A phenylalanine on one of the target's helices lies within the site studied here, near the first few residues of the chain and a series of acidic side chains. The target is a PTS EIIA type-2 domain-containing protein from Levilactobacillus, possibly just one domain of it, and the binder is a nanobody. All structures here are modelled, and every verdict on binding is a prediction drawn from them, not a measurement.

Target sequence: MNDVQGTQAILVKRHLTKQQLFKRVCQALGDQAVITEPEVAVAALEERERLAETLITERVAMPHCQSAVIKQSKVVLVNCKRFPITWDDVGHQVEGLVILLLAKDAPQDQLQRITDFVRQLADSDVADSLFEEEPTAADSIEI

Starting nanobody: DVQLQASGGGSVQAGGSLRLSCVASQNTLSFKFMGWYRQVPGSQRERVALILGNSILYAGSVEGRFTISRDNAKNSIYLQMNNLKPEDSAVYYCRAKGSGNYWGQGTQVTVSS

Folding the sequences together gives this model.
């Protein structure tokens, strides 16, 4: 069994648009020196969103990108159950996000652990269950 | 109808170790979502460690100190807790989720300074 590593919990405490969410997440990780240029990471996430749907269940989306400005790969688990975010033009409201931020030079074993984790999310009960409980203040960034 | 029996709690001084066990009454191979949670009186139950198939996630406050593991032959999951701190004091619950959602009865962990 493999620890995914690089997991970051985030709790949404206010109403946000998708763009506002990306900006706040990337800024928080910039403050931790995980991302060197938050605006570039936001643009990469937004570009990926334009290409194809990132919803993986009715209530969970998995936005993702790979960029040179990401210095450490992260799986960011965003709980937005109290303040759902409109995710697409149809009006789907997401209650949870699995944001994958990948460094360009990530070690192969780390990429495999993330891939294995993503494979588990094909089960919608698993994906939805990740967000049943809010993370504690000790374990999360609040935005 | 799966029964989960948690055990291994107790009192220990800060810096000490405990190993929690959770034994299921049936084979647990079909449960993709298994883990340990804890609850302090007056607070909501919080996730501590989670097994998703072969993937493991830890709460940040326990990463590096706690290790979750599974023994399929014994229908059991474990939580090895090292370098315990007073803030780890709680009732610890195991959970197994698949076609049903099952919880153990809890085992008390008390860490004194």
């Amino acid at each position: 069994m493999n620890d995914v590593q690089g997991t970051q919990a985030i709790l949404v405490k206010r109403h946000l648009t998708k763009q506002q969410l990306f900006k706040r997440v990337c800024q928080a990780l910039g403050d931790q020196a995980v991302i060197t240029e938050p605006e570039v990471a936001v643009a990469a996430l937004e570009e990926r969103e334009r290409l194809a749907e990132t919803l993986i269940t009715e209530r969970v989306a998995m936005p993702h990108c790979q960029s040179a400005v990401i210095k450490q790969s992260k799986v960011v688990l965003v709980n937005c159950k109290r303040f759902p975010i409109t995710w697409d033009d149809v009006g789907h409201q997401v209650e949870g996000l699995v944001i994958l931020l990948l460094a360009k030079d990530a070690p192969q074993d780390q990429l495999q652990r993330i891939t294995d984790f993503v494979r588990q999310l094909a089960d919608s009960d698993v994906a939805d269950s990740l967000f049943e409980e809010e993370p504690t203040a000790a374990d999360s960034i609040e935005i | 109808d799966v029964q989960l029996q948690a055990s291994g709690g107790g009192s220990v001084q800060a810096g000490g170790s405990l190993r929690l066990s959770c034994v299921a009454s049936q084979n647990t191979l079909s449960f993709k979502f298994m883990g340990w949670y804890r609850q302090v009186p007056g607070s909501q139950r919080e996730r501590v460690a989670l097994i998703l198939g072969n993937s493991i996630l830890y709460a940040g406050s326990v990463e590096g100190r706690f290790t979750i593991s599974r023994d399929n032959a014994k229908n059991s999951i474990y939580l090895q807790m090292n370098n315990l701190k007073p803030e780890d004091s709680a009732v610890y619950y195991c959970r197994a989720k698949g076609s049903g959602n099952y919880w153990g009865q809890g085992t008390q962990v008390t860490v004194s300074s």

Residues are numbered sequentially along each chain, not by an antibody scheme. At the start, the binder's CDR2 loop rests against that phenylalanine, target F117, and makes backbone hydrogen bonds with target N2 and V4. From CDR3, binder R95 and K97 form salt bridges with target E132. Each design applies its swaps to the best design so far.

## Design 1: L52F and S55H

L52F with S55H, set against the starting design: a large predicted advantage to the start. Binder L52 sits against target F117, Q120 and V126, while binder S55 touches F117 and hydrogen-bonds to its backbone. The variant cannot be placed reliably on the target. Two new rings may crowd this part of CDR2, though neither can be blamed individually.

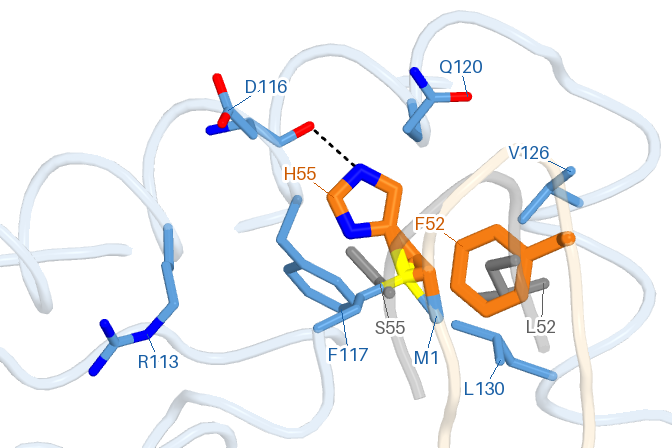
L52F and S55H near target F117, Q120 and V126, with old side chains in gray, new ones in orange and target residues in blue. Only one of the repeated predictions is pictured each time, with dashes for its possible hydrogen bonds; the discussion ignores those that don't recur across predictions.

## Design 2: L52M and R95P

The variant carrying L52M and R95P shows a large loss in predicted affinity, and no dependable binding geometry emerges. Methionine keeps position 52 hydrophobic. Proline, however, cannot reproduce the salt bridge from binder R95 to target E132, and it constrains the backbone at the base of CDR3. That makes R95P the likelier cause, although the pair does not prove it.

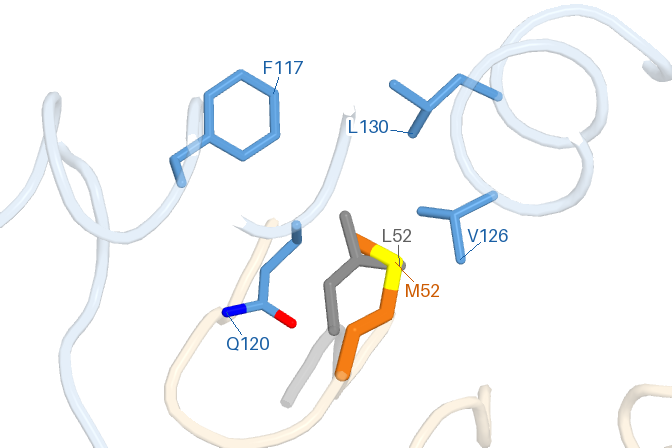
L52M, laid onto the earlier design's pose, beside target F117, Q120, V126 and L130.

## Design 3: F33Y and K97S

F33Y with K97S is worth a look, because it is predicted to impair binding severely. Binder F33, in CDR1, leans on target S129, and binder K97 both hydrogen-bonds to that serine and pairs with target E132. The variant's position on the target is uncertain. Serine lacks lysine's reach and charge, and tyrosine adds a hydroxyl that needs room, so either swap could contribute.

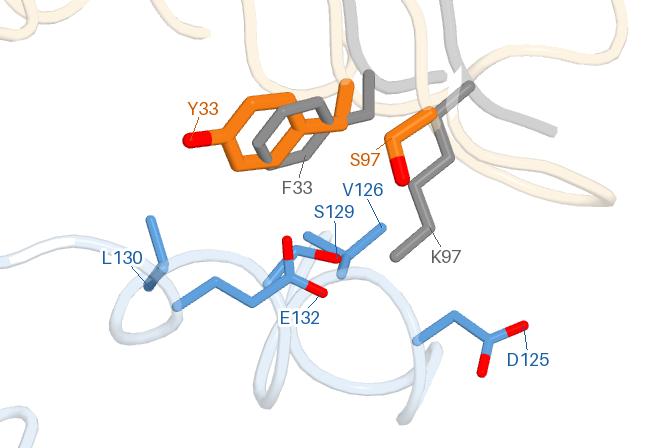
F33Y and K97S with target D125, V126, S129 and E132.

## Design 4: K32N

In the binder's CDR1, K32N greatly weakens predicted binding. The lysine only grazes target D123 and V126, yet with asparagine the model finds no convincing arrangement. Such light contact hardly explains the result. One possibility is that the positive charge matters at a distance, since target D123 and D125 make this patch acidic.

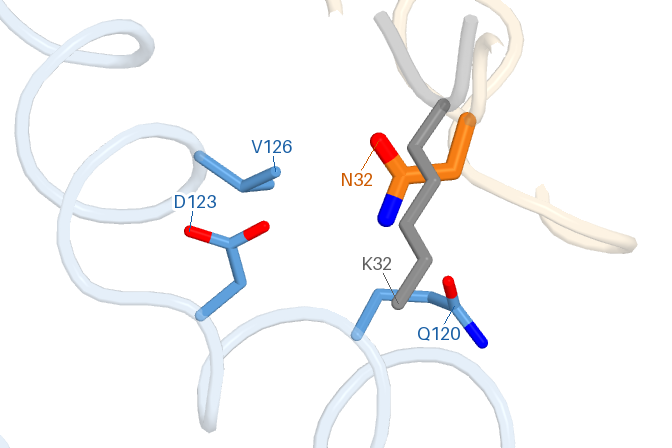
K32N near target Q120, D123 and V126.

## Design 5: F33E

For F33E, the computed call on binding is favorable. Where the binder's ring leaned on target S129, glutamate now accepts a hydrogen bond from it, and binder K97 gives up its own bond to that serine. Next door, binder K32 settles against target D123 and forms salt bridges with D123 and D125.

An added acid is a surprising fit for an acidic surface, so the benefit may come largely from the newly engaged lysine. F33E is carried forward.

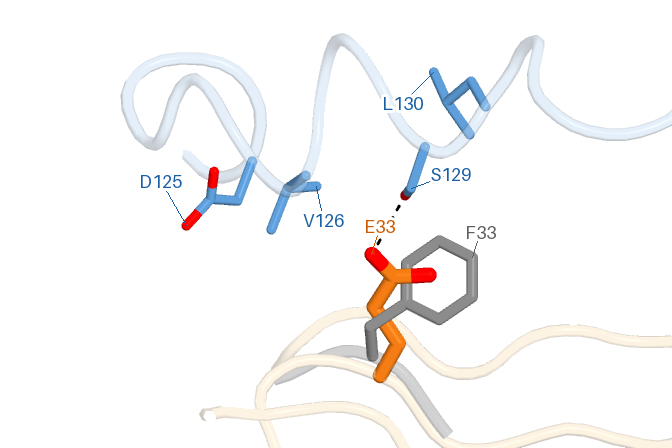
F33E with target D125, V126, S129 and L130.

## Design 6: E33R and L57F

E33R with L57F is predicted to be highly unfavorable for binding. Before the swaps, binder E33 hydrogen-bonds to target S129, and binder L57 in CDR2 nestles against target V4 and F117. Afterwards, the complex cannot be modelled with confidence. Arginine puts a positive charge beside binder K32, and phenylalanine may be too broad for the leucine's space, but these effects cannot be separated.

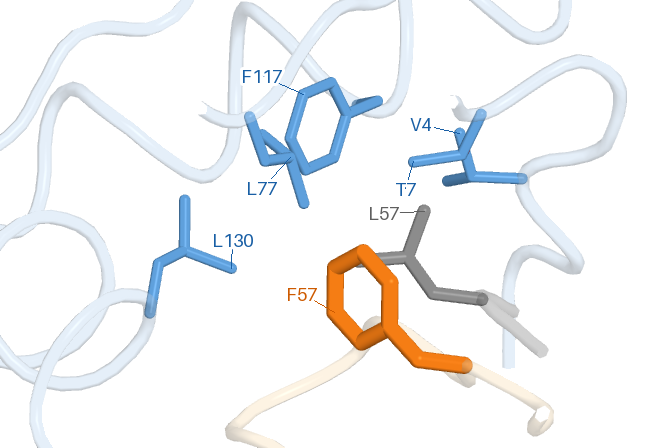
L57F near target V4, T7, L77 and F117.

## Design 7: A59K and K97N

A59K with K97N, against the best design so far: a large predicted advantage to the existing design. Binder A59 only brushes target D139, so a lysine there might offer a new charge pair, while asparagine at 97 removes the charge that pairs with target E132. No trustworthy pose results. Both designs that replace K97 have fared badly, though each includes another swap.

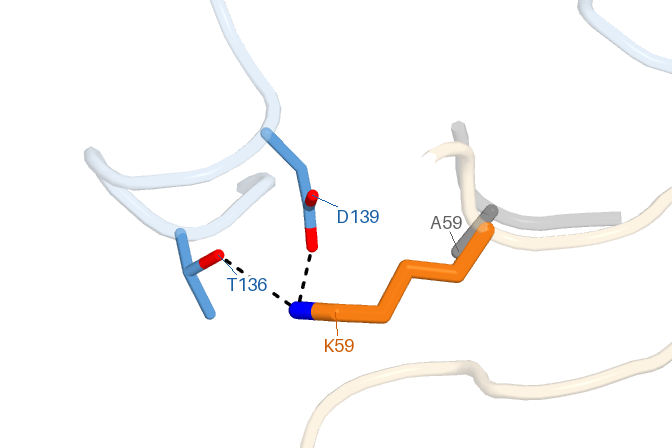
A59K near target T136 and D139.

## Design 8: L52N

L52N alone brings a large loss in predicted affinity and leaves the binder without a well-defined position. Asparagine is close to leucine in size but polar. Against target F117, Q120 and V126, its amide would probably shed water without finding enough hydrogen-bond partners in return. This single swap suggests that position 52 needs a hydrophobic side chain.

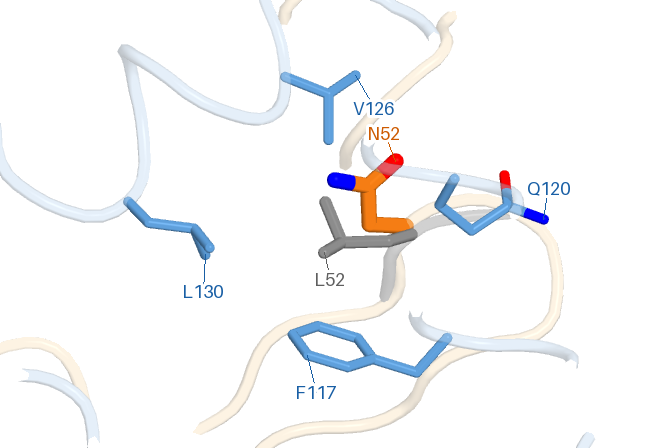
L52N, laid onto the earlier design's pose, beside target F117, Q120, V126 and L130.

## Design 9: T28I and L52M

T28I with L52M deserves a look, because it improves predicted binding. Binder M52 covers the same target residues as leucine did, F117, Q120 and V126, while binder S55 eases away from F117. Position 28, in CDR1, makes no lasting contact with the target as either threonine or isoleucine.

Flexible methionine may fit the patch more comfortably, but the contacts show no clear gain, and an indirect effect of T28I is possible. Methionine is evidently tolerated, which strengthens the suspicion of R95P in design 2. Both swaps are kept.

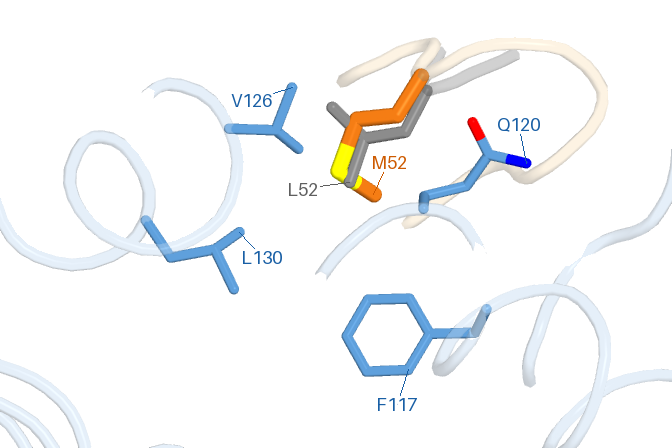
L52M against target F117, Q120, V126 and L130.

## Design 10: G53L

In CDR2, G53L sharply weakens predicted binding. The binder's glycine is only just within reach of target M1 and Q120, and the leucine variant has no reliable placement. Glycine takes up little room and allows backbone angles that other residues resist, so leucine may either collide with the target or distort the loop.

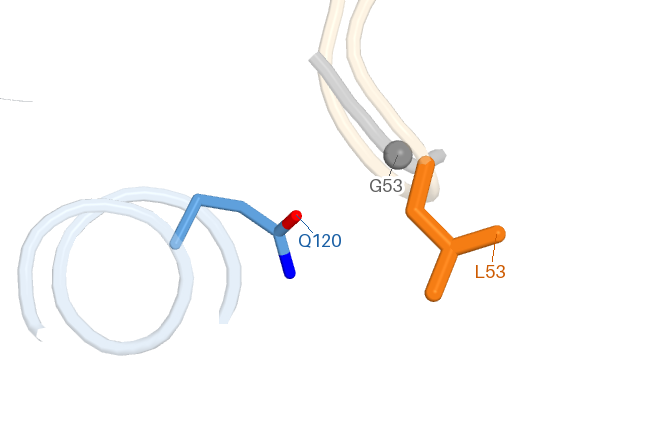
G53L near target Q120.

## Design 11: I51V and L57K

For I51V with L57K, the computed verdict on binding is strongly unfavorable. Binder I51 rests on target M1, and binder L57 on target V4 and F117. How the variant would sit is unresolved. Valine trims a hydrophobic contact, while lysine brings a charge into nonpolar surroundings. The latter seems the harsher change, but it is not tested alone.

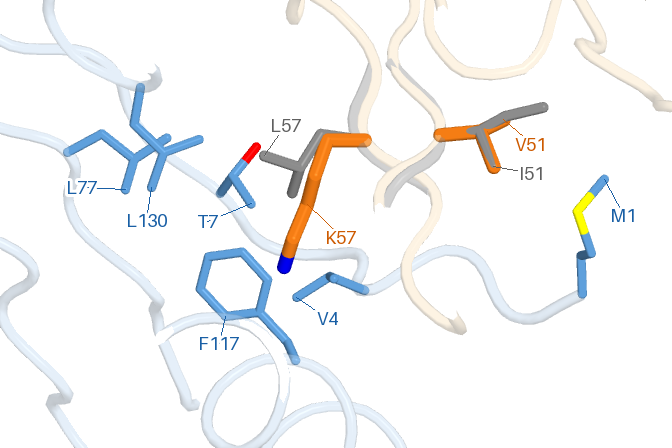
L57K and I51V, laid onto the earlier design's pose, near target M1, V4 and F117.

## Design 12: E33F and N101D

E33F with N101D is predicted to be highly favorable for binding. The restored phenylalanine trades the hydrogen bond to target S129 for a snug fit against both V126 and S129. Binder K32 keeps its salt bridges and now also lies against target D125. Binder L57 shifts from target V4 and F117 to T7 and L77, and binder E46 loses a hydrogen bond to target T136. Position 101, in CDR3, has no persistent target contact before or after.

This reverses the swap that helped in design 5, but in a binder that now also carries I28, M52 and D101. The ring's preferred fit may depend on that context, and the credit cannot be divided between E33F and N101D. Both are carried forward.

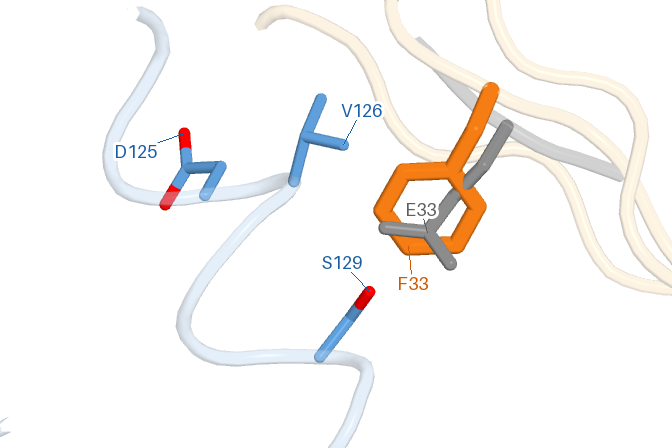
E33F with target D125, V126 and S129.

## Design 13: S55E

S55E against the best design so far: the predicted advantage stays with serine. By now, binder S55 only skims target N2, D116, F117 and Q120. Glutamate reaches further, hydrogen-bonding to N2 and pressing against D116 and Q120. That also brings its negative charge close to that of D116, and the repulsion plausibly outweighs the added contacts.

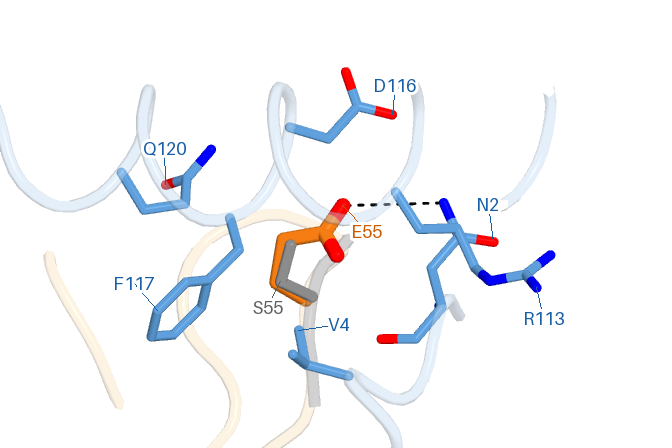
S55E among target N2, D116, F117 and Q120.

## Design 14: I56Y and A59R

The variant with I56Y and A59R loses predicted affinity. Binder I56 lies against target M1 and makes backbone hydrogen bonds with N2 and V4, whereas tyrosine holds no steady contact. Binder R59 does far more than alanine, forming a hydrogen bond to target T136 and a salt bridge with D139.

Meanwhile, the binder's framework lets go: Y37 and R45 lose target E133, and E46 loses T136. The arginine's gains apparently do not make up for these losses and the release of the target's N-terminus.

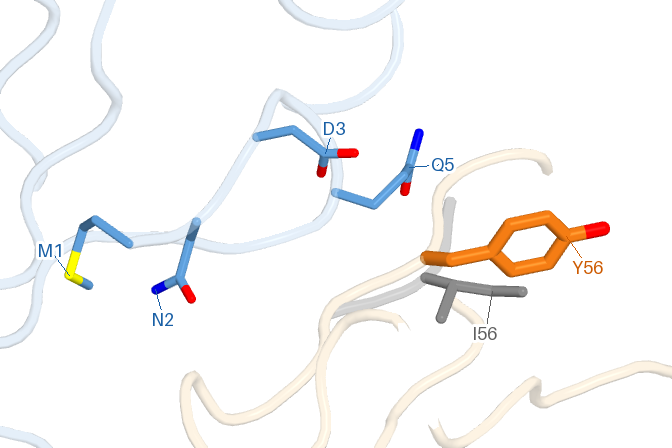
I56Y near target M1, N2, D3 and Q5.

## Design 15: K32R and F33Y

K32R with F33Y merits a look, because it greatly impairs predicted binding. Binder R32 keeps the salt bridges with target D123 and D125, though it no longer lies snugly against D123. Binder Y33 still covers target V126 and S129, and binder K97 loses contact with target D125. These modest differences do not account for so large a drop. F33Y also appears in design 3, but never alone.

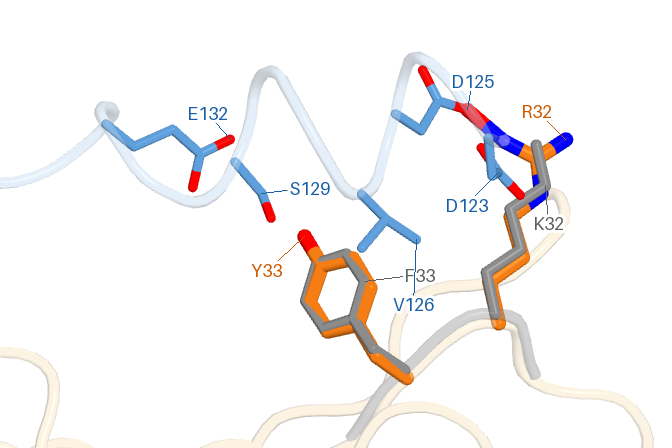
K32R and F33Y with target D123, D125, V126 and S129.

## The best design

Design 12 is the best overall, with a confidently modelled interface and far stronger predicted binding than the start. It carries T28I, L52M and N101D, with position 33 back at phenylalanine.

Final nanobody: DVQLQASGGGSVQAGGSLRLSCVASQNILSFKFMGWYRQVPGSQRERVALIMGNSILYAGSVEGRFTISRDNAKNSIYLQMNNLKPEDSAVYYCRAKGSGDYWGQGTQVTVSS

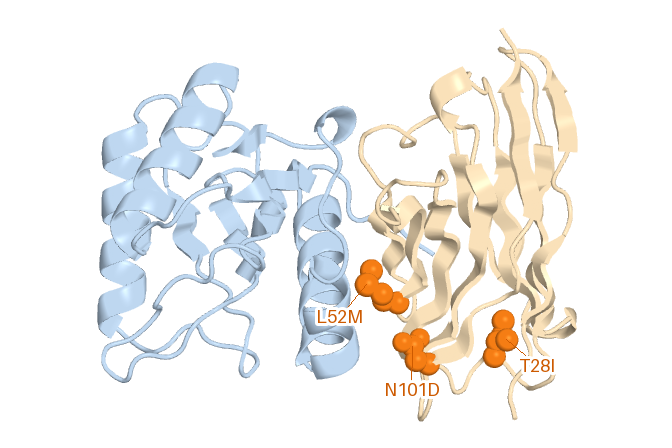
The whole final complex, with the target in pale blue, the binder in pale orange and the side chains that differ from the start as orange spheres.

## What this target wants

In CDR2, the predictions favor a flexible hydrophobic side chain at 52, methionine or leucine, against target F117, Q120 and V126. They favor keeping glycine at 53, a small neutral residue at 55, and the aliphatic I51, I56 and L57, with the loop's backbone bonded to target N2 and V4.

Along the acidic surface, they favor positive binder residues: K32 for target D123 and D125, R95 for E132, framework R45 for E133, and K97 beside D125. At binder position 33, phenylalanine covers target V126 and S129 in the best design, although glutamate is preferred in the starting context. I28 and D101 belong to improved designs, but their own contributions are unknown.

The predictions argue against asparagine at 32 or 52, bulk at 53, and an acid at 55 facing target D116. With less certainty, because these swaps come in pairs, they also discourage tyrosine at 33 or 56, a ring or a charge at 57, and removing the positive charge at 95 or 97.